# Minibinder changes against a Bacillota winged helix-turn-helix transcriptional regulator

Target, possibly one domain of the regulator: MAELLEVLRSLADETRYKLIKLLLQYDYCVSALAKKLNISESAVSQQLKVLRQAGLIKGDKRGYYTHYYVERQLLQQAAQDLEQLAHLAPRSTACPHPNKGSCRCERREKDE

Starting binder, 75 residues: SLRRVRRMTRRQLRIARRVIRRVGRRSRRRIRRAIREYEELLEFVIQAEQNGEDDEDTEMIFADAAEAMFRRVLA

Here is the predicted structure of the unmutated complex.
């Protein structure tokens, strides 16, 4: 199972992001992806390898062509993980340092 | 295995290099482009072998690209 960071790293490229968007709409083969993105089939295959290593895509071989599709559950899990990250509770305002003078470790309070 | 894909890609590249000598000017340009793409693919396959990325999915992805290029050479 791929980690959140592995999924994010695999999507942090313009070409790979475009590939995922296309593959979410239809299970294309390499030739079709290359045509739609106007890049070589070799370049597509290298990017598909990166996405496969992150677990985001799989292949389904049909005769002479393999059609690729997105593992939506993995993408959905990554979205959930990001939402959880955005909701991390702020730390307490209590300072662990002894307050014996001018030390003031302050954090902004959300409500006050 | 990626070894199999590397050998297949090399064989197809050799064929493309023969074909380019027997075709007209317009086809020669198309096939020369395919030759550059084969050379690029071969580098990716060799890199993946060196990185220990020899699995069934990686083999399939690179083999699909090689087959698609070969269909263009034969057209």
């Amino acid at each position: 199972m791929a980690e959140l960071l592995e999924v994010l790293r695999s999507l942090a490229d313009e070409t790979r992001y475009k590939l995922i968007k296309l593959l979410l709409q239809y299970d294309y083969c390499v030739s079709a992806l290359a045509k739609k993105l106007n890049i070589s089939e070799s370049a597509v295959s290298q990017q598909l390898k990166v996405l496969r290593q992150a677990g985001l895509i799989k292949g389904d071989k049909r005769g002479y062509y393999t059609h690729y599709y997105v593992e939506r559950q993995l993408l959905q899990q990554a979205a959930q993980d990001l939402e959880q990250l955005a909701h991390l509770a702020p730390r307490s305002t209590a300072c662990p340092h002894p307050n014996k003078g001018s030390c003031r470790c302050e954090r902004r309070e959300k409500d006050e | 295995s990626l070894r199999r894909v590397r050998r297949m890609t090399r064989r197809q590249l050799r064929i493309a290099r023969r074909v380019i000598r027997r075709v007209g000017r317009r086809s020669r340009r198309r096939i020369r482009r395919a030759i550059r793409e084969y050379e690029e693919l071969l580098e990716f396959v060799i890199q993946a072998e060196q990185n220990g990325e020899d699995d069934e999915d990686t083999e399939m992805i690179f083999a699909d690209a090689a087959e698609a290029m070969f269909r263009r050479v034969l057209a």

The site centred on the target's helical stretch from Glu41 to Arg52, with the strand residues Tyr65, Thr66 and Tyr68 nearby. The binder met it with helices 2 and 3 and the loop between them. All binding effects were estimated from computed structures, and neither structures nor effects were measured. Each round started from the current lead, the best design up to that point.

## Round 1: Phe62→Ile

Phe62→Ile was predicted to be highly unfavorable for binding. On binder helix 3, Phe62 had rested against target Ser45 and Lys49, and the variant could not be placed reliably. A smaller, branched side chain probably could not replace the ring's broad surface.

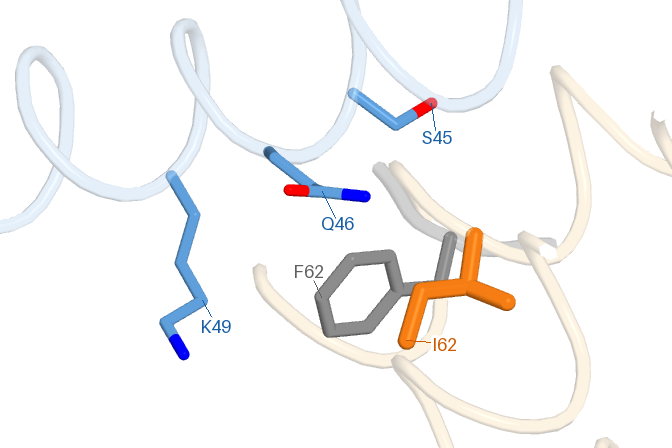
Phe62→Ile near target Ser45, Gln46 and Lys49, with the old side chain gray, the new one orange and target residues blue. In every panel, a dashed line is a polar contact in that particular model; a bond that most other predictions lack is treated as absent in the text.

## Round 2: Met69→Phe

Met69→Phe was expected to strengthen the complex, and the variant became the current lead. This helix 3 position kept its contact with target Glu41 but lost Ser42. Binder Glu37 gained hydrogen bonds to both, which may have outweighed the hydrogen bonds lost by binder Glu40 and Asp64.

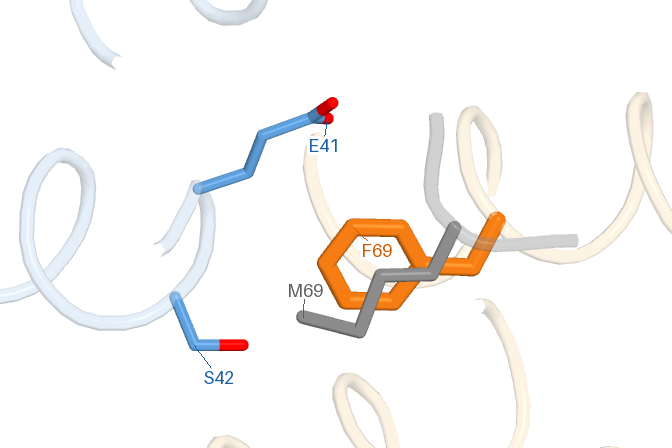
Met69→Phe beside target Glu41 and Ser42.

## Round 3: Phe44→Leu

The binder was changed by Phe44→Leu, and severe impairment of predicted binding followed. The helix 2 ring had covered target Ser42, Ala43 and Gln46. Leucine gave no dependable binding mode, suggesting that hydrophobicity without the ring's size and shape was insufficient.

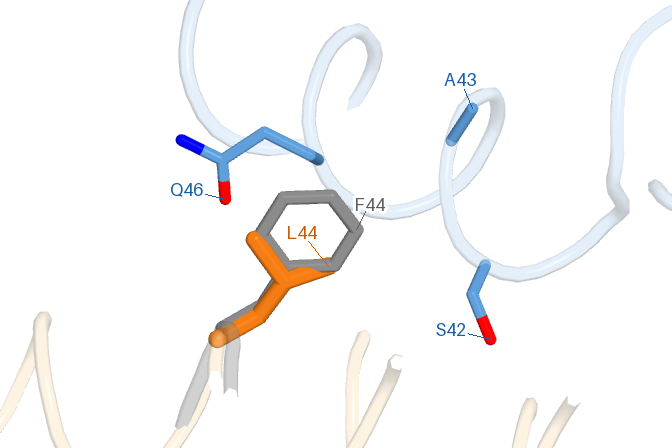
Phe44→Leu with target Ser42, Ala43 and Gln46.

## Round 4: Ala65→Met

With Ala65→Met, modelled binding deteriorated sharply relative to the current lead. Ala65, on binder helix 3, had only grazed target Ser45, and methionine left the binder's placement uncertain. There may have been no room for a long side chain.

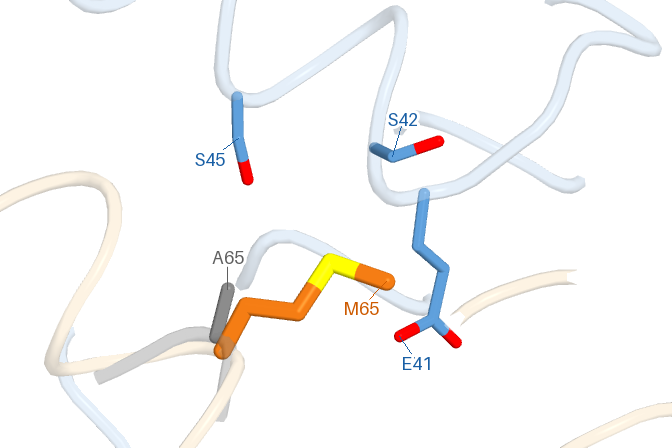
Ala65→Met near target Glu41, Ser42 and Ser45.

## Round 5: Leu41→Gln

Leu41→Gln greatly lowered predicted affinity, and no convincing complex emerged. The helix 2 leucine's marginal contact with target Ser42 did not explain so large a loss. A polar amide may have disturbed packing between the binder's own helices.

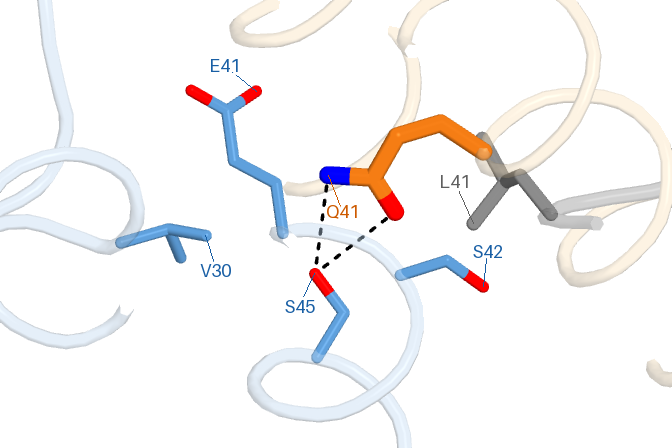
Leu41→Gln with target Val30, Glu41, Ser42 and Ser45.

## Round 6: Thr58→Asp

For Thr58→Asp, the computed result was a large decrease in binding. On binder helix 3, Thr58 had lain against target Lys49 and hydrogen-bonded to target Gln53. Despite the nearby positive charge, aspartate gave no reliable arrangement, perhaps because it lacked threonine's methyl group and hydroxyl donor.

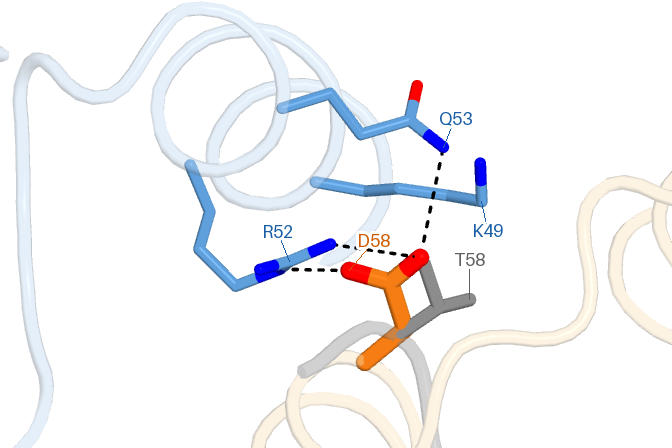
Thr58→Asp near target Lys49, Arg52 and Gln53.

## Round 7: Glu40→Asp

The predicted effect of Glu40→Asp was unfavorable for binding. From binder helix 2, glutamate had hydrogen-bonded to target Ser40 and leaned on target Ser42. Aspartate kept the charge but hardly reached either serine, consistent with its being one carbon shorter.

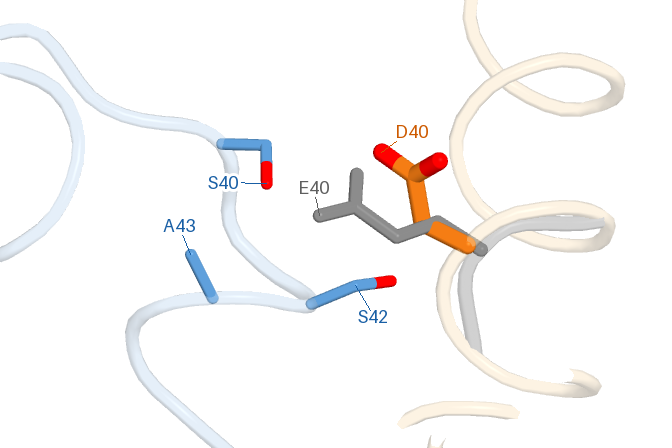
Glu40→Asp beside target Ser40, Ser42 and Ala43.

## Round 8: Glu40→Phe + Leu41→Pro + Phe69→Asn

Glu40→Phe + Leu41→Pro + Phe69→Asn was expected to weaken the complex greatly. The old side chains had met target Ser40, Glu41 and Ser42, and the variant had no trustworthy placement. Proline could have distorted binder helix 2, but a hydrogen-bonding group and a helix 3 ring were also removed, so the cause remained open.

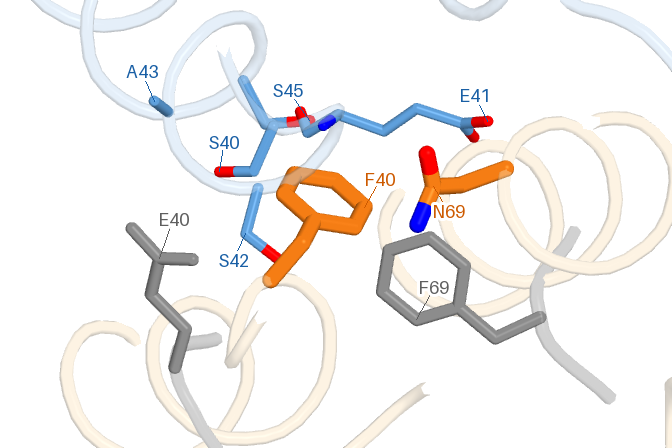
Glu40→Phe and Phe69→Asn, overlaid on the earlier design's pose, near target Ser40, Glu41, Ser42, Ala43 and Ser45.

## Round 9: Glu37→Asp + Glu40→Asp + Phe69→Met

The binder received Glu37→Asp + Glu40→Asp + Phe69→Met, and enhanced predicted binding made this the current lead. On helix 2, Asp37 kept hydrogen bonds to target Ser42 and the backbone of target Glu41 and Ser42, while Asp40 only brushed that serine. The restored binder Met69 touched both target residues.

Separately, Asp40 and Met69 had each fared worse than the residue they now replaced. A better fit of the shorter Asp37 was therefore plausible, but that change was never tested alone.

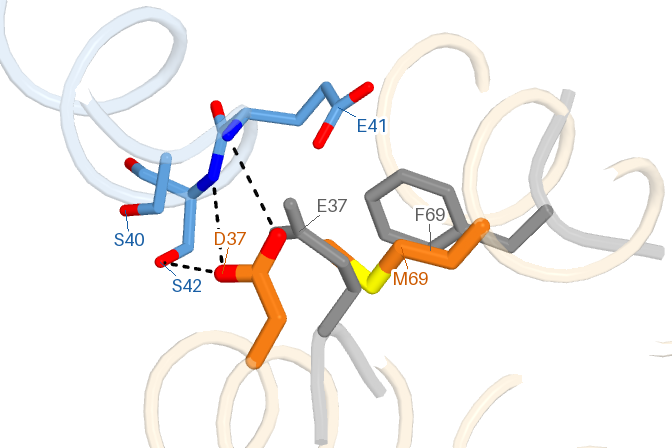
Glu37→Asp and Phe69→Met with target Ser40, Glu41 and Ser42.

## Round 10: Glu67→Met

After Glu67→Met, modelled binding persisted essentially unchanged, and the current lead kept glutamate. This helix 3 residue had only skimmed target Lys61 and Tyr64, and methionine found no lasting contact. The position appeared peripheral in this design.

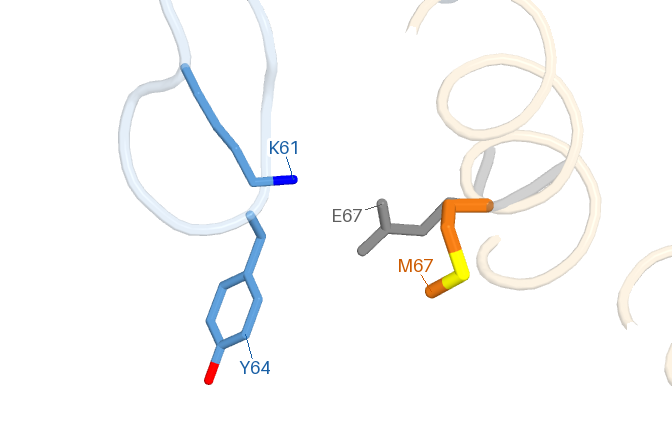
Glu67→Met near target Lys61 and Tyr64.

## Round 11: Phe44→Asn + Asp57→Lys + Ala68→Val

Phe44→Asn + Asp57→Lys + Ala68→Val lowered predicted affinity steeply and left the binding mode unresolved. It removed the helix 2 ring from target Ser42 and Gln46. On helix 3, it reversed a charge paired with target Arg52 and added bulk beside target Glu41. Any of these could have contributed.

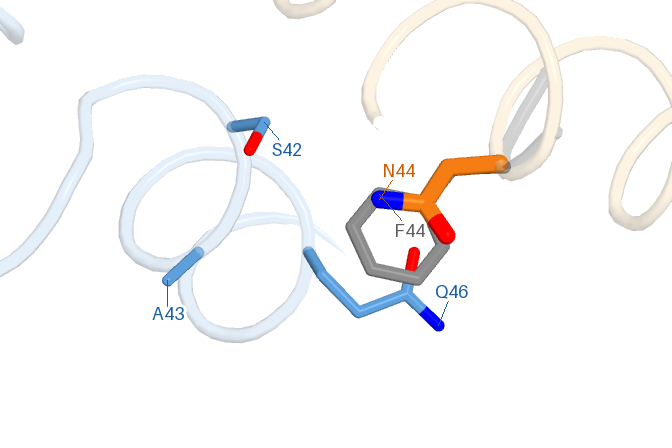
Phe44→Asn, overlaid on the earlier design's pose, with target Ser42, Ala43 and Gln46.

## Round 12: Asp37→Leu

Asp37→Leu brought a large decrease in computed binding, with no well-defined complex. Leucine's side chain could not accept the hydrogen bonds that had linked this helix 2 position to target Glu41 and Ser42. Those bonds apparently mattered more than relieving repulsion from the target glutamate.

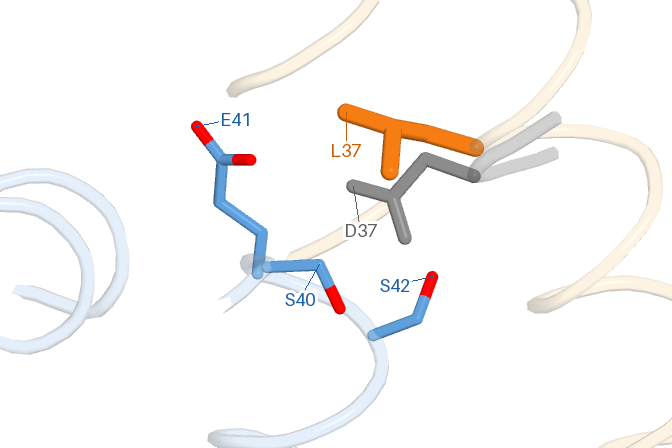
Asp37→Leu beside target Ser40, Glu41 and Ser42.

## Round 13: Ala68→His

Ala68→His was predicted to be favorable for binding and was carried into the current lead. On binder helix 3, alanine had touched target Glu41, whereas histidine reached target Cys29, Val30, Ser31 and Tyr65. Binder Asp64 shifted its hydrogen bond with target Thr66 to that residue's backbone, and binder Glu67 settled against target Tyr65. The wider footprint probably outweighed packing lost by binder Leu41 and Met60.

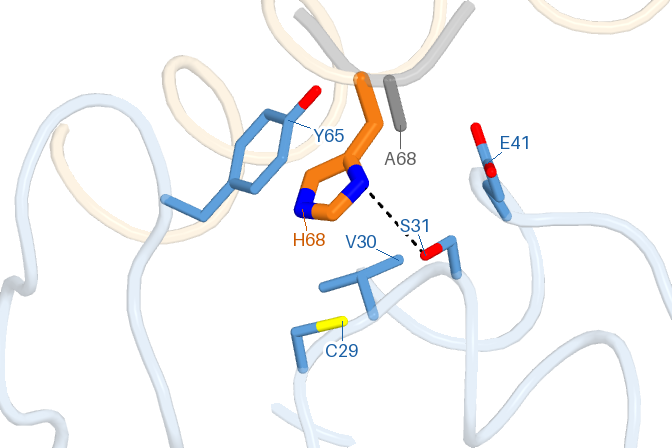
Ala68→His among target Cys29, Val30, Ser31, Glu41 and Tyr65.

## Round 14: Glu53→Asn

Glu53→Asn was expected to weaken the complex. In the binder's loop, glutamate had formed a salt bridge with target Lys49. The shorter, neutral asparagine made only glancing contact with target Lys49 and Gln53, so the lost charge pair was the likely cost.

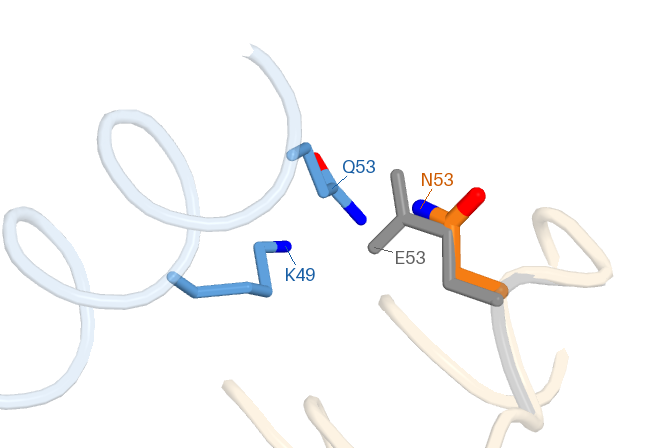
Glu53→Asn near target Lys49 and Gln53.

## Round 15: Asp57→Gln

The change Asp57→Gln was followed by impaired predicted binding. This helix 3 position still lay against target Arg52 but lost the salt bridge to it. A new hydrogen bond to the backbone of target Gly59, and packing there by binder Met60, apparently did not compensate.

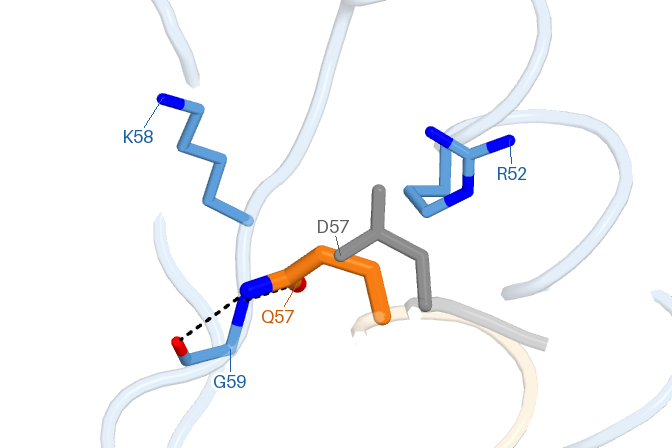
Asp57→Gln with target Arg52, Lys58 and Gly59.

## Round 16: His68→Met

With His68→Met, modelled binding deteriorated greatly relative to the current lead. The helix 3 methionine retained target Tyr65 but lost Cys29, Val30 and Ser31. Binder Asp64 also let go of target Thr66, and binder Glu67 of target Tyr65. A flexible chain seemed unable to support the contacts made around the compact, polar ring.

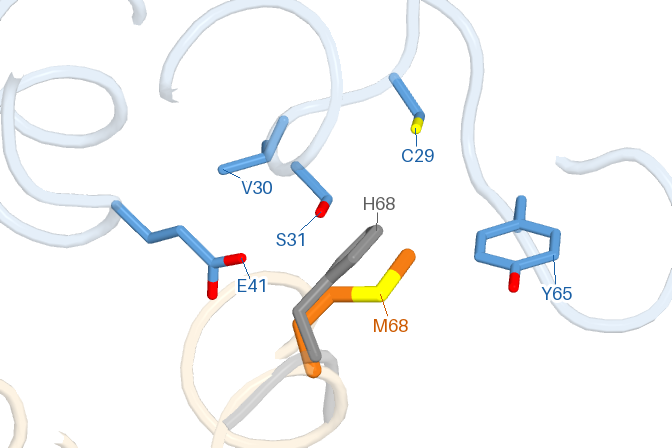
His68→Met among target Cys29, Val30, Ser31, Glu41 and Tyr65.

## The resulting design: Glu37→Asp + Glu40→Asp + Ala68→His

The best design overall came from round 13. It was predicted to bind far better than the starting binder, and its interface was modelled with confidence.

Final binder: SLRRVRRMTRRQLRIARRVIRRVGRRSRRRIRRAIRDYEDLLEFVIQAEQNGEDDEDTEMIFADAAEHMFRRVLA

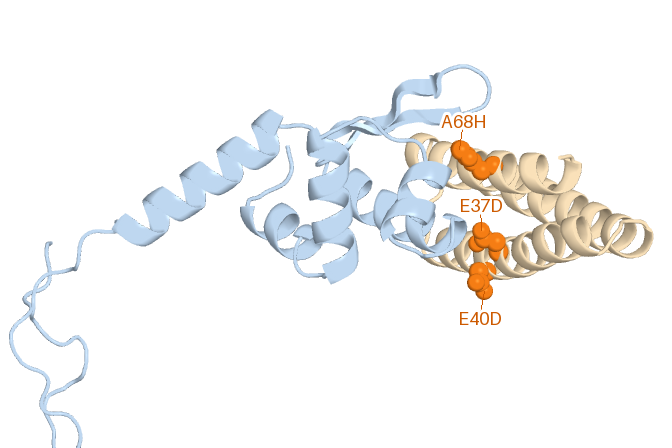
The whole final complex, with the target pale blue, the binder pale orange and side chains that differ from the start as orange spheres.

## What the target wanted from a binder

The predictions favored aromatic rings at binder positions 44 and 62, lying along the target helix, and histidine at 68, spanning target Cys29 to Ser31 and Tyr65. They also favored acids at binder 53 and 57 to pair with target Lys49 and Arg52, threonine at 58, and a hydrogen-bond acceptor at 37 for the backbone of target Glu41 and Ser42. Binder Asp40 was carried forward only in combination, and position 69 accommodated methionine or phenylalanine, with the ring preferred in a direct comparison.

Binder Met60 and Ile61 supplied further packing, Asp64 hydrogen-bonded to the target strand, Arg71 lay against target Tyr64 and Tyr65, and Arg72 paired with target Glu41. None of these was varied.

The predictions argued against aliphatic replacements for the rings at binder 44, 62 and 68, neutral replacements for the acids at 37, 53 and 57, and aspartate at 58. They also favored keeping binder Ala65 small and Leu41 hydrophobic, although both made little contact with the target.